Client: The target is a bacterial zeta toxin domain-containing protein: MPARAPKPRHPTVVVIAGPNGAGKSTAAPYLLKDALGILEFVNADQIAVGLSAYAPETVAFEAGRVMLQRLRTLASARVSFAFESTLASRSFALFLARCKAHGYQVHIYYVALPSAELAAQRVALRVKLGGHNIPPDDIARRFQRSLHNLFVLYLPLADRWRVLDNASGTLTSIASGTAHRTYIEDRDKWLNLQRLGQ

The starting nanobody, numbered sequentially: QVQLQESGGGLVQPGGSLRLSCAASGSDIIFGIMGWYRQPPGKQREWVATILTDGSTDYADSVKGRFAISRDNAKNTVYLQMNDLKPEDTAVYYCNARRGARRSWGQGTQVTVSS

Folding the sequences together gives this model.
Amino acid sequence: MPARAPKPRHPTVVVIAGPNGAGKSTAAPYLLKDALGILEFVNADQIAVGLSAYAPETVAFEAGRVMLQRLRTLASARVSFAFESTLASRSFALFLARCKAHGYQVHIYYVALPSAELAAQRVALRVKLGGHNIPPDDIARRFQRSLHNLFVLYLPLADRWRVLDNASGTLTSIASGTAHRTYIEDRDKWLNLQRLGQ
Amino acid sequence: QVQLQESGGGLVQPGGSLRLSCAASGSDIIFGIMGWYRQPPGKQREWVATILTDGSTDYADSVKGRFAISRDNAKNTVYLQMNDLKPEDTAVYYCNARRGARRSWGQGTQVTVSS
């Protein structure tokens, strides 16, 4: 039963991204079903609720810091993992760049909405159904910042990426790419997202 | 295709300083991620520092507080200021440019820290 030592595999970090209200948590199992070896899934919204169940929006900064520390622990163990983020924070860009420097593959799935108004409507419905609240001005600001950071910071980091539309509740592909190639499936939606992230 | 050329290496005593430069050339150079790596004698190449397009930086624990990475986009040049050098910093230092999985490496510059 002696086995030959296996060659090290490139561990993978998968980012499930998109603005508040995009349906990231609902989309994640579908998007990850073919991602072998993902051992952990980390969600900052659940960390914020754990820090302050009454007003999780008041501890968003602390939740982000706790999330980054957990992600660094997973990366140091060289396991494959996934996490969920709006990418409105630039802090995950440095984390992902460090992962790549240590041999990780970075995959990004961005679940998009066509407007900040739809994002706000989706969050408002979630709050009425018992979800946590996010102030409307924060939703709009994070919506724009998420898209801006996607195009300027996060897509250049990705080894593979895909941007999907979820306006209807059914995921459809807008664009995808690798290190050196972009494939656009819906040009009008792609151009709209680029404009919204300006 | 971007080409990278390192310079500024040399022999220095412990506690000394060096500044490495990495000049980038080639058509249509738009930098995503720039970084420095080093390969100590007999060891694997290891990451040292990273600088992103927005100027944010990150460092390996072994050099944090002693090394500083910076970039001059007008000159297409990245720098590594190395202070308080130690014998353990002896290595060939490589500049790296990266966009997605595509990587370009320089030829390297030798840094030797020796009494």

Consultant: Every structure and binding outcome here is a computed prediction, not a measurement.

Client: What does the first candidate, D58→E with R99→L, do?

Consultant: The binder's D58, in CDR2, forms a salt bridge with target R98, while R99 in CDR3 grazes target P156 and A179. The modelled interface deteriorates sharply, leaving no reliable pose. Glutamate keeps the charge, so its extra length may matter, but either mutation could be responsible.

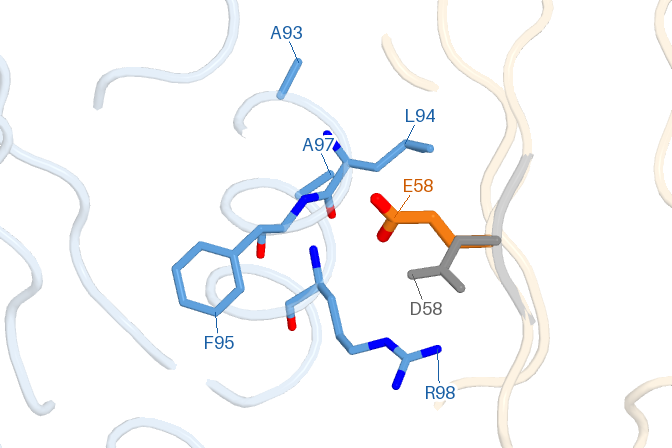
D58→E overlaid on the earlier pose near target L94 and R98, with the old side chain gray, the new one orange and the target blue. The close-ups each come from a single predicted structure, whose polar contacts are dashed; the description keeps to bonds found in a majority of the models.

Client: And F31→L with R99→F?

Consultant: F31, in CDR1, has no steady contact, and R99 only skims the target. This ranks far worse, with no dependable placement. The contacts don't explain why.

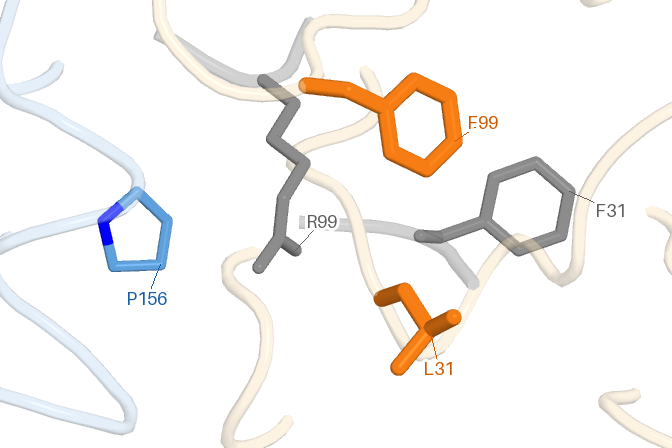
R99→F and F31→L, with target P156.

Client: What about A101→S and R103→Q in CDR3?

Consultant: The binder's A101 brushes target D159, and R103 has no lasting partner. The pair is predicted to boost binding greatly and becomes the current lead. S101 hydrogen-bonds through its backbone to D159, while Q103 stays free. The loop may sit better, though neither mutation is tested alone.

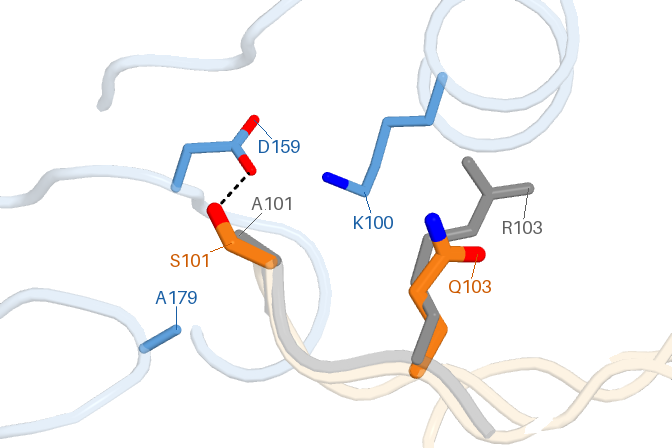
A101→S and R103→Q, with target K100, D159 and A179.

Client: Suppose we add D58→T and S101→Y?

Consultant: These replace the residues bonded to target R98 and D159. The modelled interaction gets much weaker, and no convincing pose emerges. Threonine cannot form the salt bridge, and tyrosine may crowd the loop.

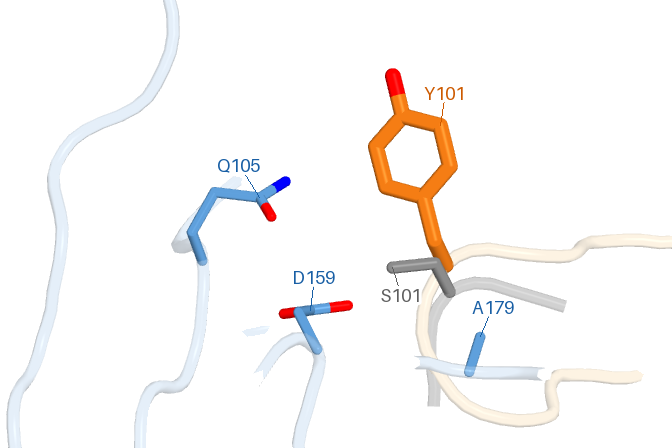
S101→Y, with target Q105, D159 and A179.

Client: How about D58→S with Y59→W?

Consultant: Both original CDR2 residues hold target R98, D58 by charge and Y59 through a backbone hydrogen bond. The candidate ranks far below the current lead and lacks a credible pose. Losing the charge is a plausible cause, as is tryptophan's bulk.

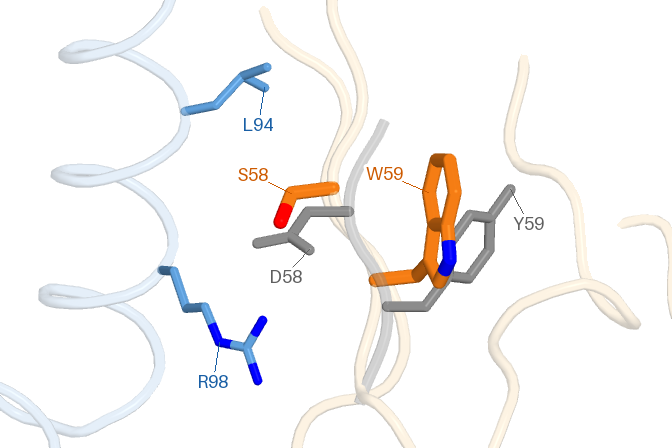
D58→S and Y59→W, with target L94 and R98.

Client: And D58→N with Y59→G?

Consultant: The same two links to target R98 are involved. This is predicted to bind far more weakly, with its placement unresolved. Asparagine resembles aspartate but is neutral, and glycine may loosen the backbone.

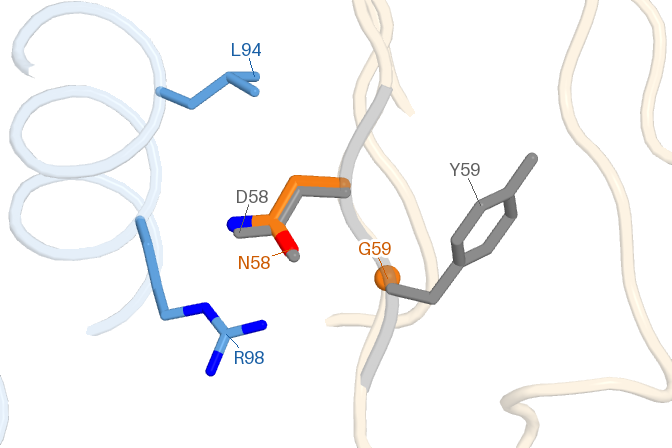
D58→N and Y59→G overlaid on the earlier pose, with target L94 and R98.

Client: What happens with G32→L, L52→T, D54→S and G100→L?

Consultant: G32 in CDR1 grazes target P156. In CDR2, L52 rests against target A93 and L94, and D54 pairs with target R90. G100 in CDR3 makes backbone hydrogen bonds to target K100 and P156. The modelled interface deteriorates badly, giving no trustworthy pose. Removing a hydrophobic contact and a salt bridge together could explain it, but the blame can't be assigned.

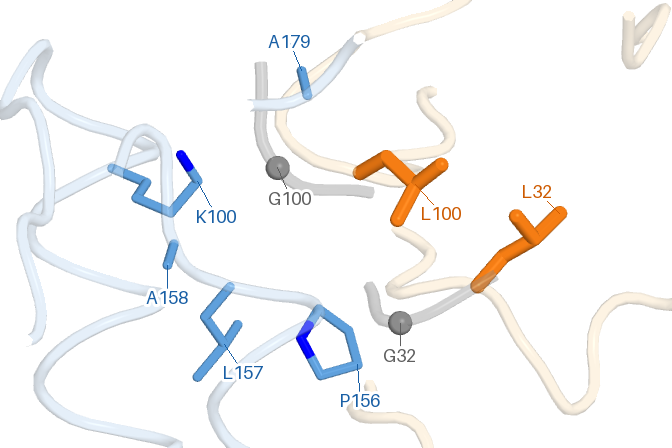
G100→L and G32→L overlaid on the earlier pose, with target K100, P156 and L157.

Client: Next, S56→L with R98→S?

Consultant: S56, in CDR2, lies against target L94. The binder's R98, in CDR3, touches target K100 and hydrogen-bonds to its backbone, despite their like charges. The pair is predicted to diminish binding. L56 still meets L94, but S98 makes no steady contact, probably being too short to reach.

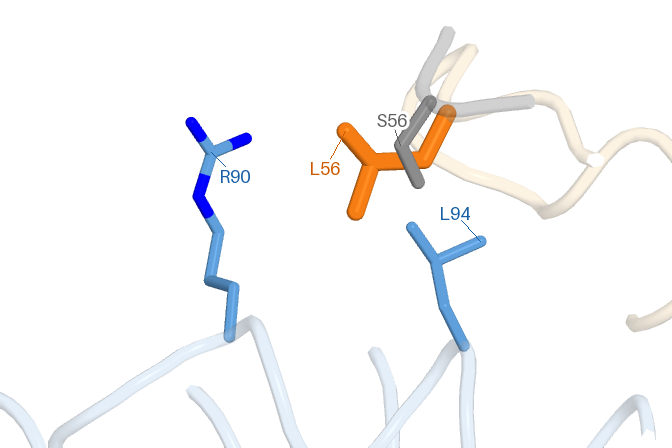
S56→L, with target R90 and L94.

Client: What of D28→S, I29→F, R99→W and R102→G?

Consultant: The two CDR1 residues have no stable contact. In CDR3, R99 now leans on target P156, and R102 skims target A179. This ranks better and becomes the current lead.

The new side chains barely engage the target, but the pose shifts. Binder I33 trades target K100 for L153, binder R98 gives up its bond to K100 and rests on P156, and S56 leaves L94. S101 gains a hydrogen bond to target T182. The benefit seems to come from this repositioning.

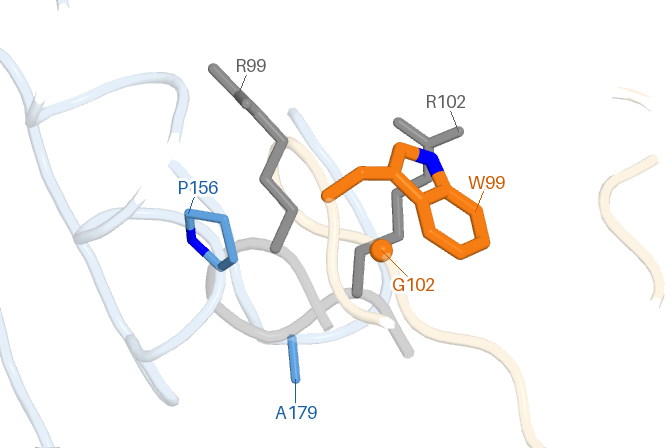
R99→W and R102→G near target P156 and A179, with the old binder overlaid on the new pose.

Client: Then W99→L with S101→D?

Consultant: W99 lightly touches target P156, while S101 hydrogen-bonds to target T182 and, backbone to backbone, H180. The modelled interaction gets weaker. L99 sits on P156, D101 lies against target D159, and the pose slips back toward its earlier contacts. Losing serine's bonds and bringing two acids together may both cost something.

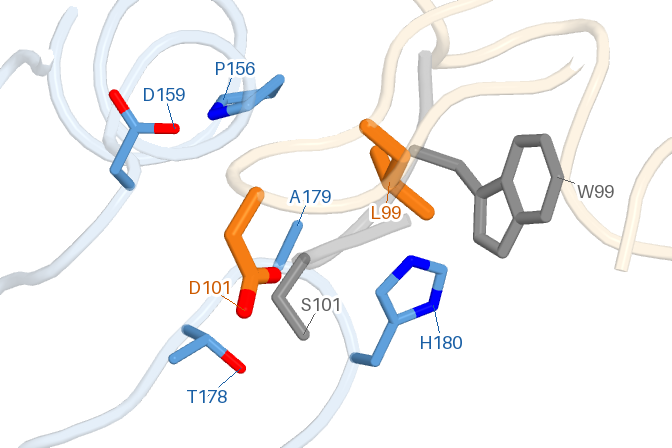
S101→D and W99→L near target P156, D159 and H180, with the old binder overlaid on the new pose.

Client: How do L52→Y and T53→S fare?

Consultant: L52 nestles against target A93 and L94, whereas T53 has no regular partner. Predicted binding drops steeply, and the pose is uncertain. Tyrosine may be too large for that helix surface, although T53 could matter to the loop's shape.

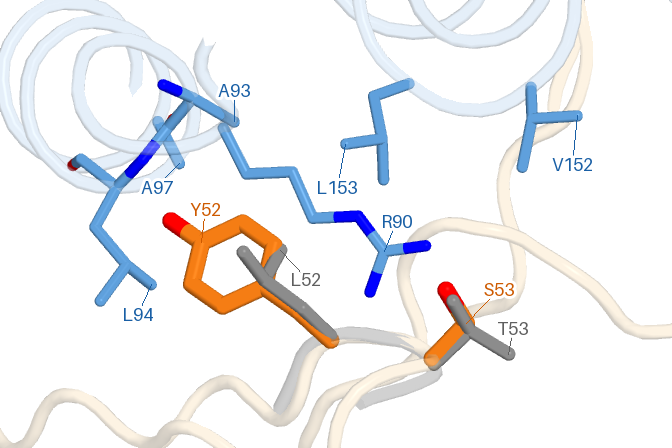
L52→Y and T53→S overlaid on the earlier pose, with target A93, L94 and L153.

Client: And G32→S with D54→S?

Consultant: G32 now brushes target V152 and L153, and D54 forms its salt bridge with R90. The candidate ranks much worse. S54 has no steady contact, S32 grazes P156, and the binder shifts. It picks up contacts with target A101 and L94, but I33 loses L153 and S101 loses T182. The missing salt bridge is a likely contributor.

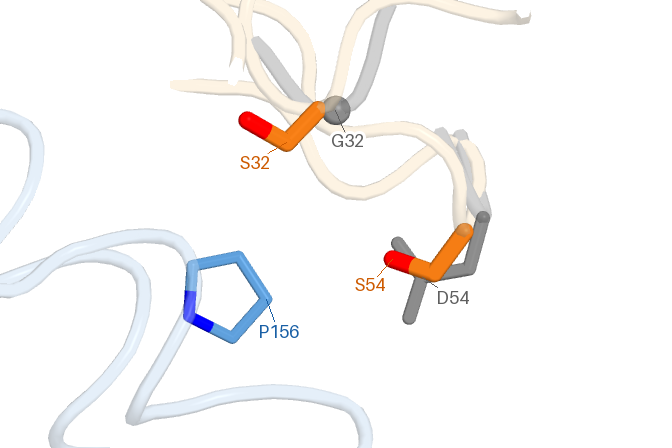
G32→S and D54→S near target P156, with the old binder overlaid on the new pose.

Client: What about R98→I with G100→L?

Consultant: The binder's R98 touches target P156 and bonds to its backbone, but sits near the positive target K100. G100 only skims target F151, L155 and P156. The modelled interface improves, making this the current lead.

I98 packs against P156 and L157, L100 reaches target L155, W161 and W190, and S101 gains hydrogen bonds to the backbone of target R181 and T182. Covering hydrophobic surface and relieving repulsion probably both help. G100→L also appeared in a candidate that ranked far worse, so its context evidently matters.

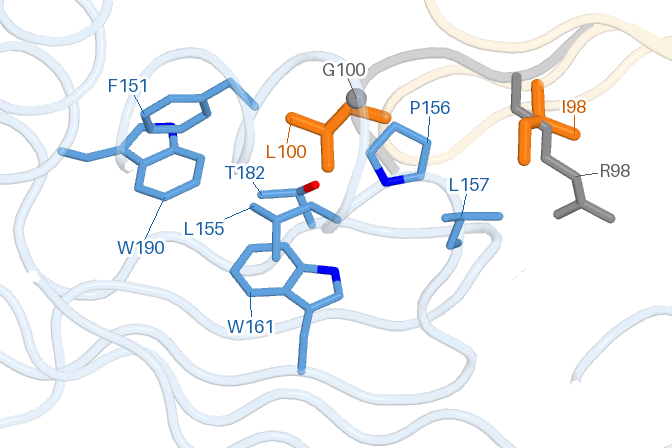
G100→L and R98→I, with target L155, P156, L157, W161 and W190.

Client: Now T50→I, T57→R, L100→G and S101→K?

Consultant: In CDR2, both threonines graze target L94, and T50 also A97. L100 covers the hydrophobic patch, while S101 bonds to R181 and T182. This is predicted to bind much more weakly, with no settled pose. Glycine would uncover the patch and lysine could repel R181, though the CDR2 mutations may contribute.

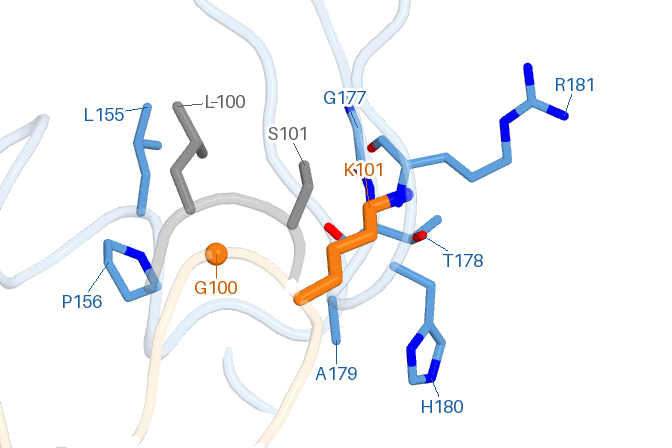
L100→G and S101→K overlaid on the earlier pose, with target L155, P156 and R181.

Client: And G32→L with I33→M?

Consultant: G32 lies lightly against target V152 and L153, and I33 packs against L153 and L157. The modelled interaction gets far weaker. L32 finds no steady partner. M33 keeps both contacts and adds P156, but binder I98 leaves P156 and L157 for target K100. Bulkier CDR1 residues may be displacing CDR3.

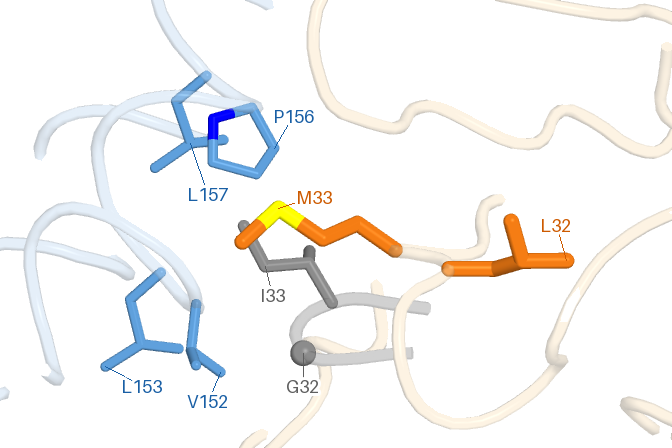
I33→M and G32→L, with target V152, L153, P156 and L157.

Client: Which design is best overall?

Consultant: The current lead, which ranks far better than the start and has a confidently predicted interface. It carries D28→S, I29→F, R98→I, R99→W, G100→L, A101→S, R102→G and R103→Q: QVQLQESGGGLVQPGGSLRLSCAASGSSFIFGIMGWYRQPPGKQREWVATILTDGSTDYADSVKGRFAISRDNAKNTVYLQMNDLKPEDTAVYYCNAIWLSGQSWGQGTQVTVSS

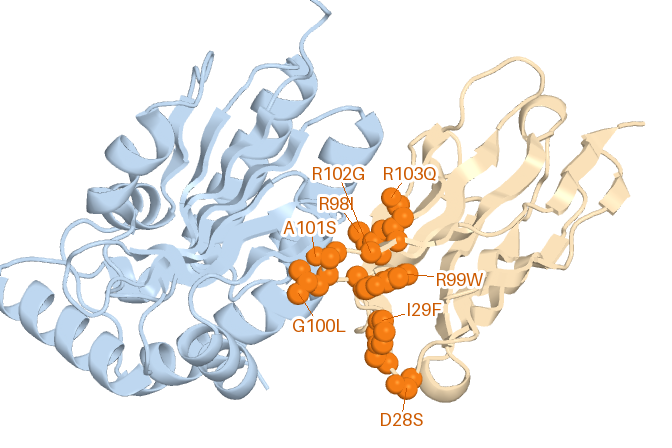
The final complex, with the target pale blue, the binder pale orange and side chains that differ from the start as orange spheres.

Client: So what does this target want from a binder?

Consultant: The predictions favor aspartates at binder positions 54 and 58, facing target R90 and R98, with Y59's backbone also holding R98. Between them, L52 covers target A93, L94 and L153, and framework W47 lies against target R98, A101 and H102.

They also favor aliphatic side chains at binder positions 33, 98 and 100, covering target L153, L155, P156, L157, W161 and W190. A small hydrogen-bonding serine at 101 suits target R181 and T182, and binder G102 adds a backbone bond to target A179.

They disfavor replacing either aspartate or L52, enlarging G32, or putting a bulky or charged residue at 101. Those mutations always came with others, so each warning is an inference.